User: The target is a DUF222 domain-containing protein from Curtobacterium, possibly just one domain of it.

Target sequence: MTEEHAHHRPEDDAARLGLVVVGEAAALHSGDDASLDASEQNIRETVDDLVDEPLTDRQEEVVERLAAAGGTLTAGLSGALAATTDRSVDDVLGGAARSVVWQQRLSQEREDAGRQQPEHQDDDGRGEG

Starting minibinder: MAKKKKKALLAELKKKKKALEIILLIIIAVILLAAALMSESGSIDDKEVRKHIKKFIKAADEAAKEFDED

Computed backbone of the complex, before any changes:
């Protein structure tokens, strides 16, 4: 067995990237250029940390653009939800971020165990229309 | 002959796979975020949201093409 330093597990990587996307959405809501700049820097550093070899400048551009587009979508959804439920955007974004992290960990455990989550869903009916 | 070309191609795919994995992880994270936000509201029927969804899908397609080309 080769003792390579641990690469991040895919579910942990997805959770980290999800948090970065939430950060971009929060920066967009702030309207603060410094916050946006810091968020986009954080996107670059996070991606750089997740890959073993550096991306080319072009590859970094398309990844950053994709993350920014995701942040814009998240900002739009979180703003609409905050307005509909009379909650702060920060509260909505925090909940979404935690949900992404928990879903990634639960998906891994479900795939491993092959079981349903009885605590969350009270649906007993299978095939109910 | 085909074996030599296959080995070079596999090495190239390994490198592209890592970059594509990052793109896929971002896409998955955004889809999960969107699902979480939409499930709380039931259905967000908002033209602005649909516009952002289209922009995100376009950005994902362009990112995939860029990695496939280079």
């Amino acid at each position: 067995m080769t003792e390579e330093h641990a690469h991040h597990r895919p579910e942990d990587d997805a959770a980290r990237l999800g948090l970065v996307v939430v950060g971009e959405a929060a920066a967009l809501h702030s309207g603060d250029d410094a916050s946006l700049d810091a968020s986009e820097q954080n996107i670059r550093e996070t991606v750089d940390d997740l890959v073993d070899e550096p991306l080319t400048d072009r590859q970094e551009e398309v990844v950053e653009r994709l993350a920014a587009a995701g942040g814009t979508l998240t900002a739009g959804l979180s703003g609409a939800l905050a307005a509909t439920t009379d909650r702060s955007v920060d509260d909505v974004l925090g909940g979404a971020a935690r949900s992404v992290v928990w879903q990634q960990r639960l998906s891994q455990e479900r795939e491993d165990a092959g079981r349903q989550q009885p605590e969350h869903q009270d649906d007993d009916g299978r095939g109910e229309g | 002959m085909a074996k030599k070309k296959k080995k070079a191609l596999l090495a190239e795919l390994k490198k592209k796979k890592k970059a594509l994995e990052i793109i896929l992880l971002i896409i998955i994270a955004v889809i999960l975020l969107a699902a979480a936000l939409m499930s709380e509201s039931g259905s967000i029927d908002d033209k602005e949201v649909r516009k952002h969804i289209k922009k995100f899908i376009k950005a994902a397609d362009e990112a995939a093409k860029e990695f496939d080309e280079d």

All structures and binding outcomes here are predictions, with no measured affinities behind them.

The first mutant has E to R at position 21, L to I at position 37 and D to Q at position 70. What happens?

Advisor: Binder E21 and D70 only graze target P10 and R58, respectively, while binder L37 rests on target L77, S78 and A96. Predicted affinity increases, and this mutant becomes the template for further substitutions. R21 forms a salt bridge with target D13, I37 also reaches target L81 and V92, and Q70 hydrogen-bonds to target Q59. Better charge pairing and broader packing may both help.

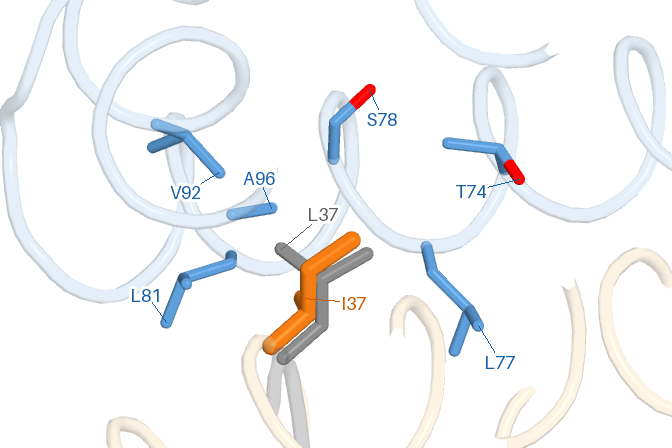
L to I at binder position 37 near target L77, L81, V92 and A96, with the old side chain gray, the new one orange and target residues blue. These views use one predicted model apiece and draw its polar contacts as dashes; the discussion ignores those that don't recur across predictions.

User: What about V to S at position 30, where valine sits against target V21 and G70?

Advisor: Predicted affinity is essentially unchanged, so the template stays. The smaller, polar serine hardly reaches either residue, suggesting that the valine's packing is dispensable.

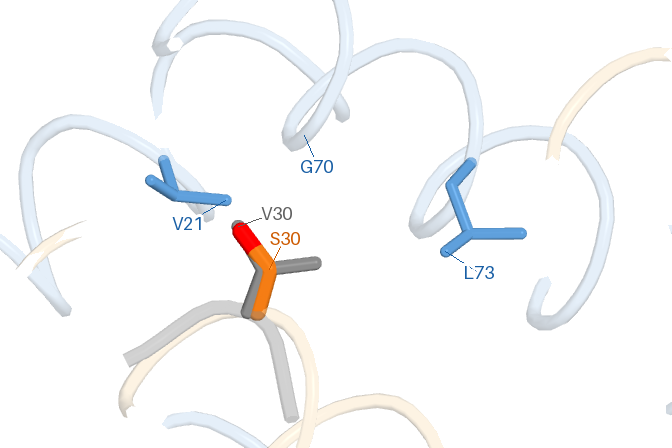
V to S at position 30, beside target V21, G70 and L73.

User: Next come A to R at position 36, E to Y at position 40 and F to S at position 67.

Advisor: Binder A36 brushes target A96 and S99, E40 contacts target L81 and pairs with R87, and F67 covers target L55, Q59, V62 and V63. The modelled interface deteriorates sharply, leaving no reliable pose, and the template stands. Losing a salt bridge and a broad hydrophobic contact together could explain it.

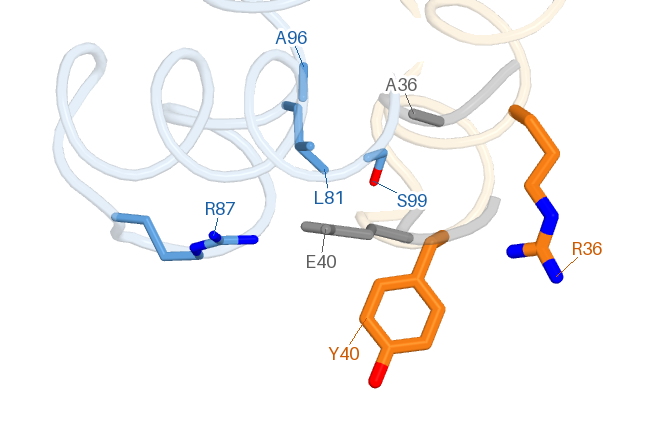
A to R at position 36 and E to Y at position 40, laid onto the template's pose near target L81, R87, A96 and S99.

User: Binder I44, in the loop between the helices, touches target A80. Does I to L at position 44 matter?

Advisor: Predicted binding holds level, and isoleucine stays. Leucine adds target L77, but these similarly sized hydrophobic residues seem interchangeable.

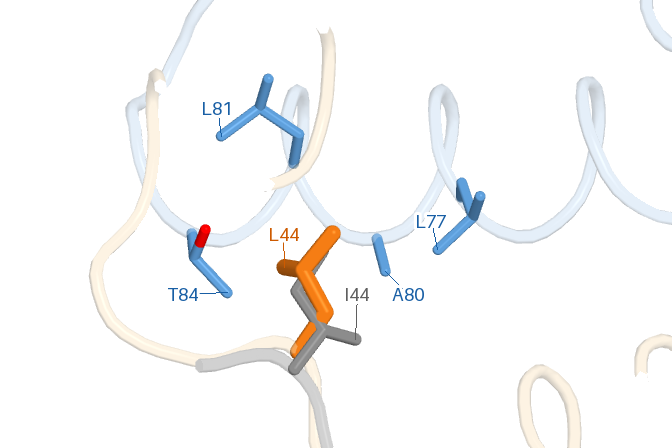
I to L at position 44, near target L77 and A80.

User: How about M to I at position 38, V to W at position 49 and F to I at position 56?

Advisor: Binder M38 and V49 lean on target L77, and F56 lies across target L66, A69 and G70. The combination is predicted to diminish binding greatly and is dropped. Its placement is uncertain, but tryptophan may crowd the site, and isoleucine may cover small target residues less well than a flat ring.

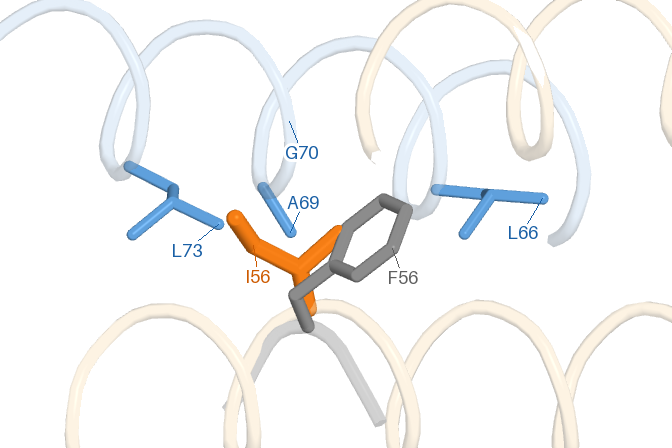
F to I at position 56, laid onto the template's pose by target L66, A69 and G70.

User: And A to P at position 63, where alanine meets target V62?

Advisor: Predicted affinity decreases steeply, with no dependable pose, so alanine remains. Proline lacks the backbone NH needed for helical hydrogen bonding and probably distorts the second helix.

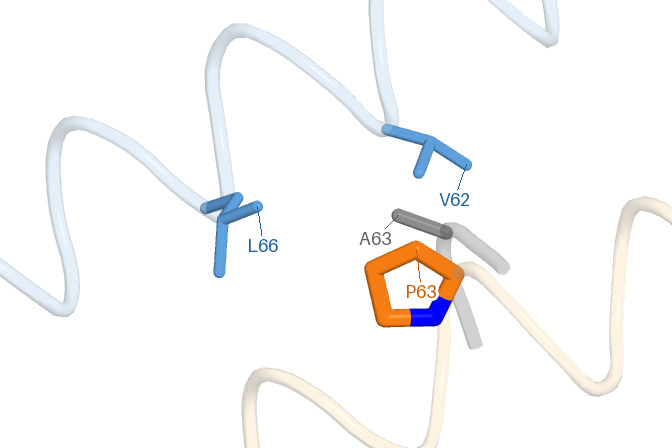
A to P at position 63, near target V62 and L66.

User: Binder I28, in the first helix, has no lasting target contact. What does I to K at position 28 do?

Advisor: It is predicted to boost binding and joins the template. Lysine only skims target A14 and Q104, so contacts don't explain the gain. A positive charge may suit this acidic target.

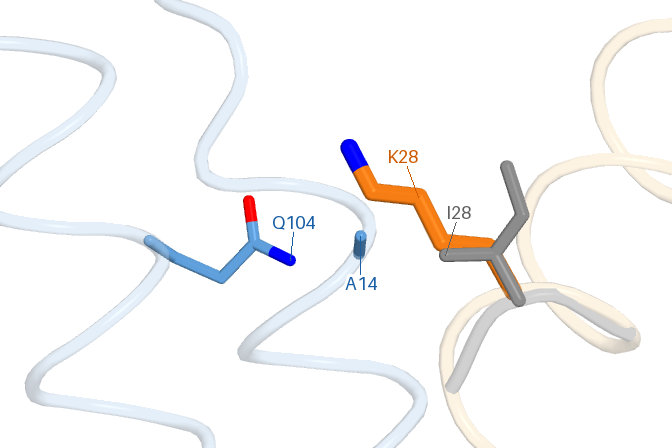
I to K at position 28, near target A14 and Q104.

User: Consider I to F at position 23, L to Q at position 33 and I to F at position 44.

Advisor: Binder I23 touches target L66, L33 nestles among target V21, V22, A96 and V100, and I44 here meets target L77. Predicted affinity decreases drastically, and none is kept. No trustworthy pose emerges; burying a polar amide among valines is a plausible cost, as is fitting in larger rings.

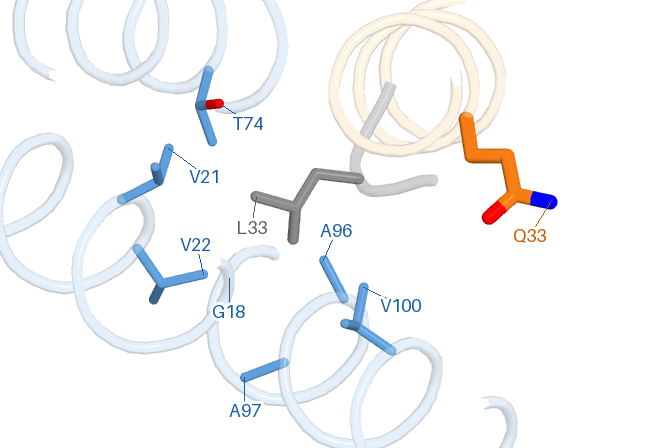
L to Q at position 33, laid onto the template's pose among target V21, V22, A96 and V100.

User: What follows from S to D at position 41, E to F at position 48 and F to V at position 67?

Advisor: Binder S41 grazes target L81, E48 has no stable contact, and F67 spans target L55, Q59, V62 and V63. The modelled interface improves, and all three carry forward. D41 meets target L81 and T85, F48 lies on target G76, L77 and A80, and V67 keeps only target V62. Binder A19 now reaches target L55 and Q59, and binder K15 hydrogen-bonds to the backbone of target P54. These additions may outweigh the contacts lost.

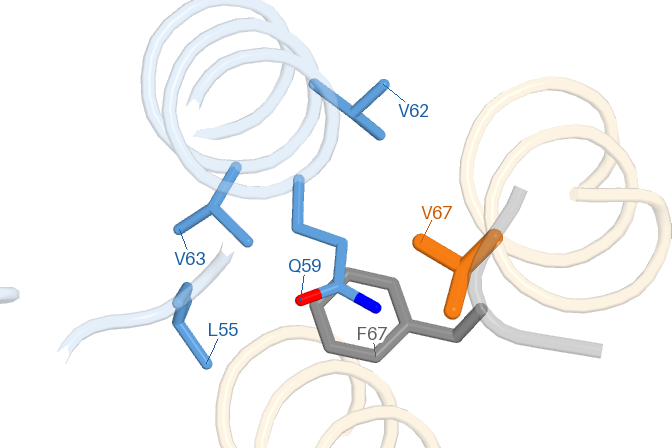
F to V at position 67, near target L55, Q59, V62 and V63.

User: In this template, binder I44 touches target L81. What about I to L at position 44 now?

Advisor: Predicted affinity scarcely moves, so the template is retained. Leucine contacts target A80 too, apparently without benefit.

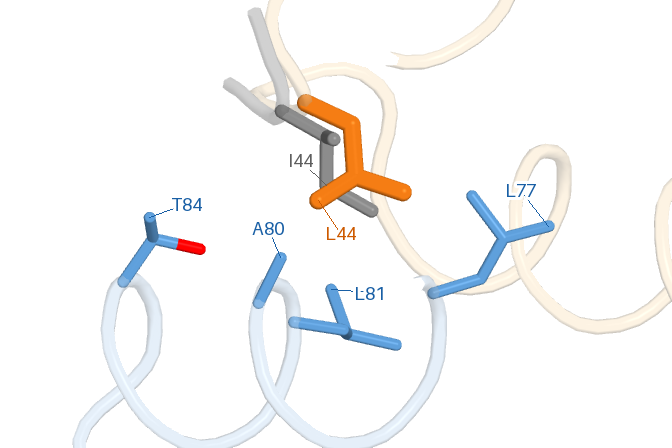
I to L at position 44, near target A80 and L81.

User: Take I to V at position 26, A to W at position 34 and A to L at position 63.

Advisor: Binder I26 fits against target L17, L66 and A67, A34 brushes target L77, and A63 now meets target L66. The modelled interface deteriorates badly, with no credible pose, and the mutant is set aside. Valine could leave a gap, while the enlarged side chains could prevent close approach.

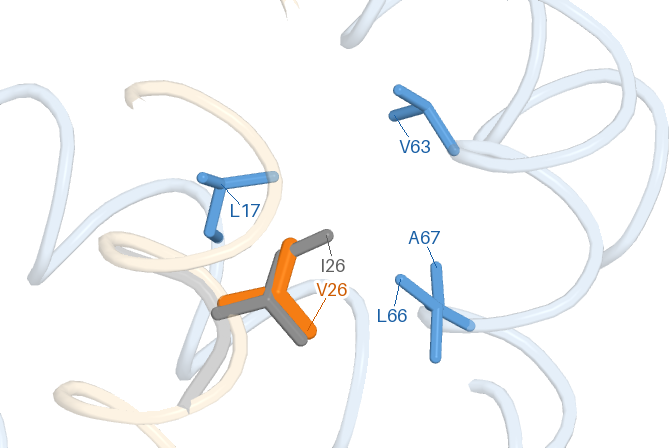
I to V at position 26, by target L17, L66 and A67.

User: What of K to R at position 15, A to L at position 19 and E to P at position 40?

Advisor: Binder K15 bonds to the backbone of target P54, A19 sits against target L55 and Q59, and E40 contacts target L81 and R87. A large decrease in affinity is predicted, so the template stays. The pose is unresolved, but leucine may be too bulky, and proline cannot maintain the salt bridge.

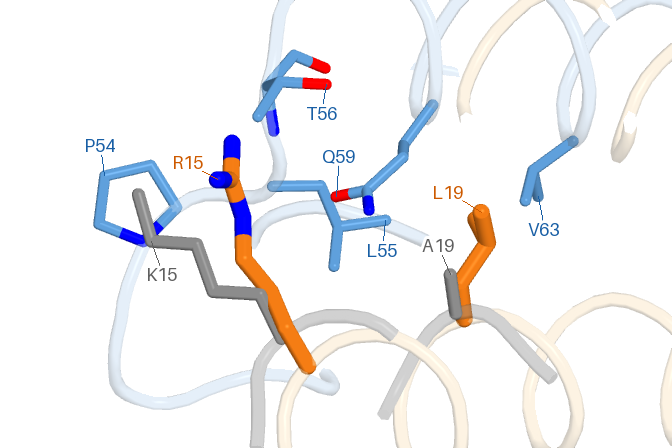
K to R at position 15 and A to L at position 19, laid onto the template's pose near target P54, L55 and Q59.

User: Suppose we have K to H at position 15, I to Y at position 22 and Q to R at position 70.

Advisor: Binder K15 bonds to target P54, I22 tucks among target V47, L50, V51 and V63, and Q70 skims target T56, R58 and Q59. These are predicted to diminish binding severely and are discarded. With no convincing pose, the cause is uncertain: tyrosine may overfill the hydrophobic pocket, or arginine may repel target R58.

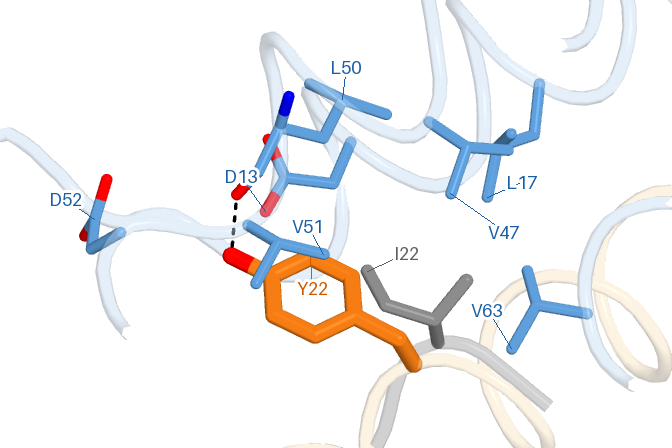
I to Y at position 22, among target V47, L50, V51 and V63.

User: Binder V30 currently contacts target V21, G70 and L73. How does V to S at position 30 fare here?

Advisor: This time predicted affinity increases, and serine enters the template. It touches those residues only lightly, and binder H52 and I53 lose target L73, so contacts offer no explanation. The effect apparently depends on the surrounding sequence.

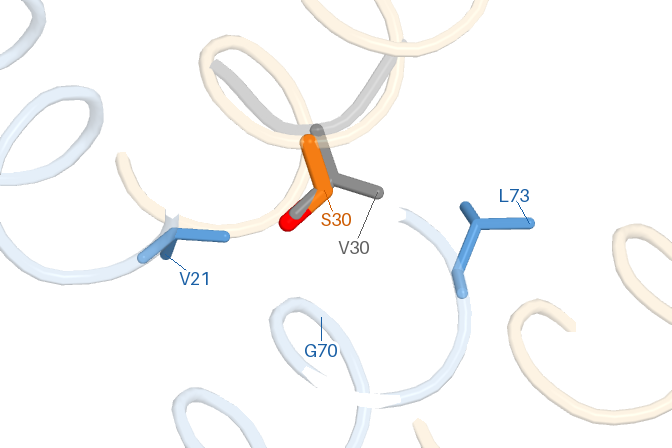
V to S at position 30, near target V21, G70 and L73.

User: With binder I44 against target A80 and L81, what does I to L at position 44 give?

Advisor: The modelled interface is about as good as before, and isoleucine remains. Leucine has the same partners, again suggesting equivalent packing.

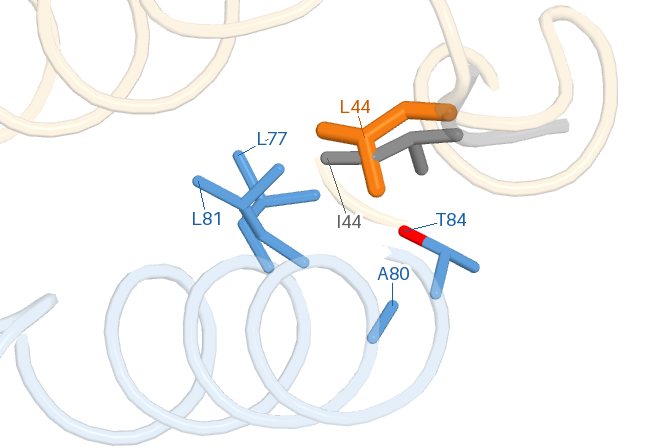
I to L at position 44, beside target A80 and L81.

User: And K to S at position 5, K to V at position 18 and L to Q at position 32?

Advisor: Binder K5 has no persistent contact, K18 skims target V51, D52, E53 and L55, and L32 grazes target Q103. Together they are predicted to boost binding, giving a new template. V18 settles onto target V51 and L55, while S5 and Q32 add no contacts. Hydrophobic packing at position 18 is a likely contributor, though it isn't isolated.

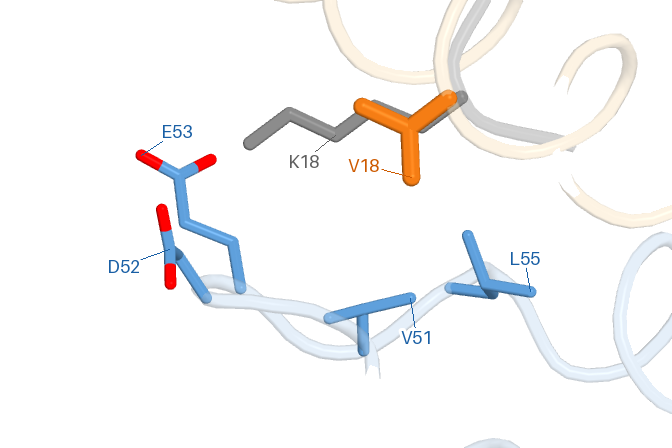
K to V at position 18, near target V51, D52, E53 and L55.

User: What happens with R to Q at position 21, L to A at position 33 and I to S at position 44?

Advisor: Binder R21 pairs with target D13 and bonds to the backbone of L50. Binder L33 contacts target G18, V21, V22, A96 and V100, and I44 rests on target A80 and L81. Predicted affinity decreases, and the template holds. Q21 and S44 lose steady contact and A33 hardly reaches its pocket, so the cost probably reflects lost charge pairing, lost packing or both.

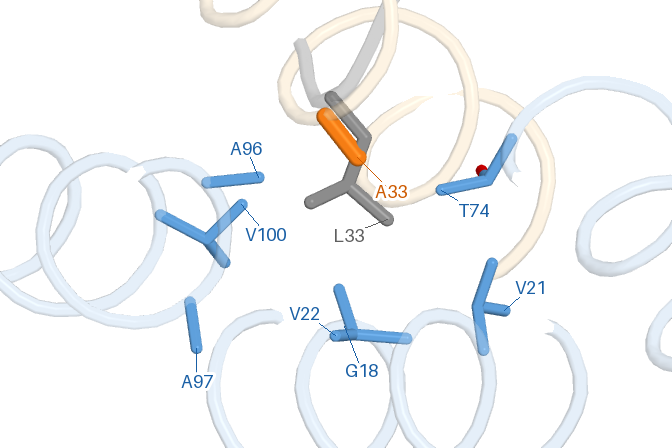
L to A at position 33, among target V21, V22, A96 and V100.

User: Binder K14 just reaches target E53. What about K to R at position 14?

Advisor: No appreciable change in binding is predicted, and lysine stays. Arginine makes a salt bridge with target E53, but water may compete with it at the interface's edge.

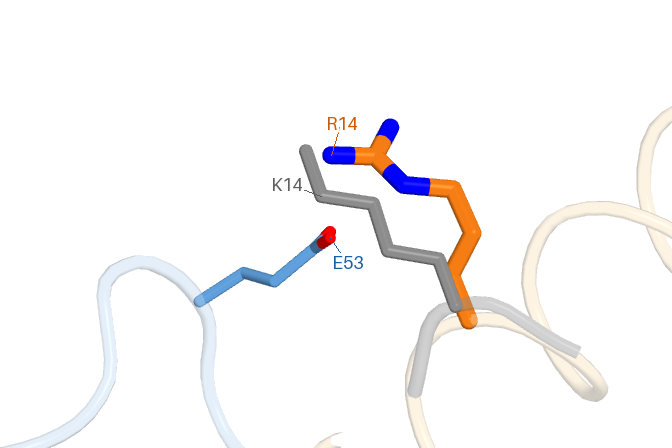
K to R at position 14, beside target E53.

User: How about I to V at position 23, A to G at position 29 and E to Y at position 40?

Advisor: Binder I23 touches target L66, A29 brushes target A14, L17 and G18, and E40 contacts target L81 and R87. The modelled interface deteriorates greatly, and the template is kept. None of the new residues holds a stable contact, and binder I37 and V49 lose target A96 and L77, respectively. Glycine may loosen the helix, compounding the lost packing and salt bridge.

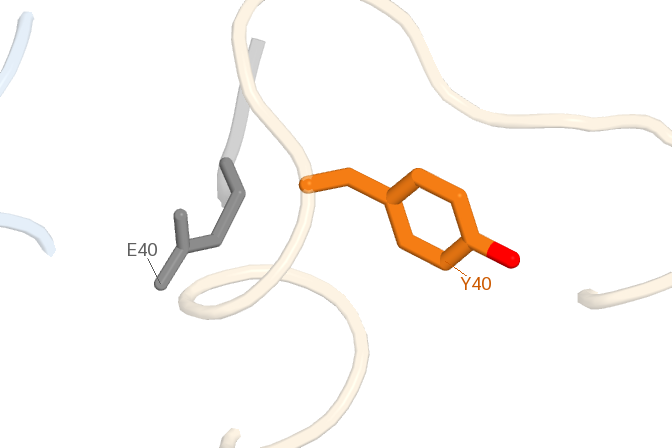
E to Y at position 40, with the template laid onto the mutant's pose.

User: Which design is best overall, and what does this target want?

Advisor: The template that gained S5, V18 and Q32 is best, with a confidently modelled interface and far higher predicted affinity than the start.

Final sequence: MAKKSKKALLAELKKKKVALRIILLIIKASIQLAAAIMSEDGSIDDKFVRKHIKKFIKAADEAAKEVDEQ

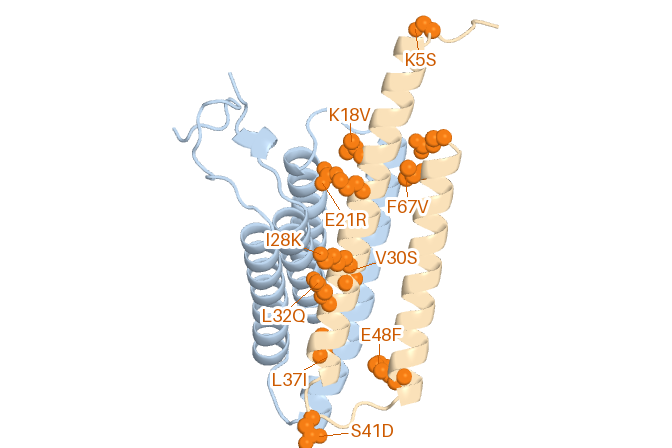
The final complex, with the target pale blue, the binder pale orange and side chains that differ from the start as orange spheres.

The predictions favor a hydrophobic face of well-fitted side chains. On the binder's first helix, aliphatic V18, I22, I23, L25 and I26 cover the target surface around L17, V51, L55 and L66, while binder L33 and I37 flank target A96. On the second helix, aromatic F48 and F56 lie over target G76 and G70. Binder position 44 accepts isoleucine or leucine, and serine suits position 30 in the later template.

At the edges, the predictions favor binder R21 facing target D13, binder E40 facing target R87, and binder K15 reaching the backbone of target P54, along with lysine at position 28.

They disfavor proline at position 63. Less certainly, because these substitutions come in groups, they argue against enlarging binder A19, I22 or A34, shrinking L33 or making it polar, and removing the acid at position 40.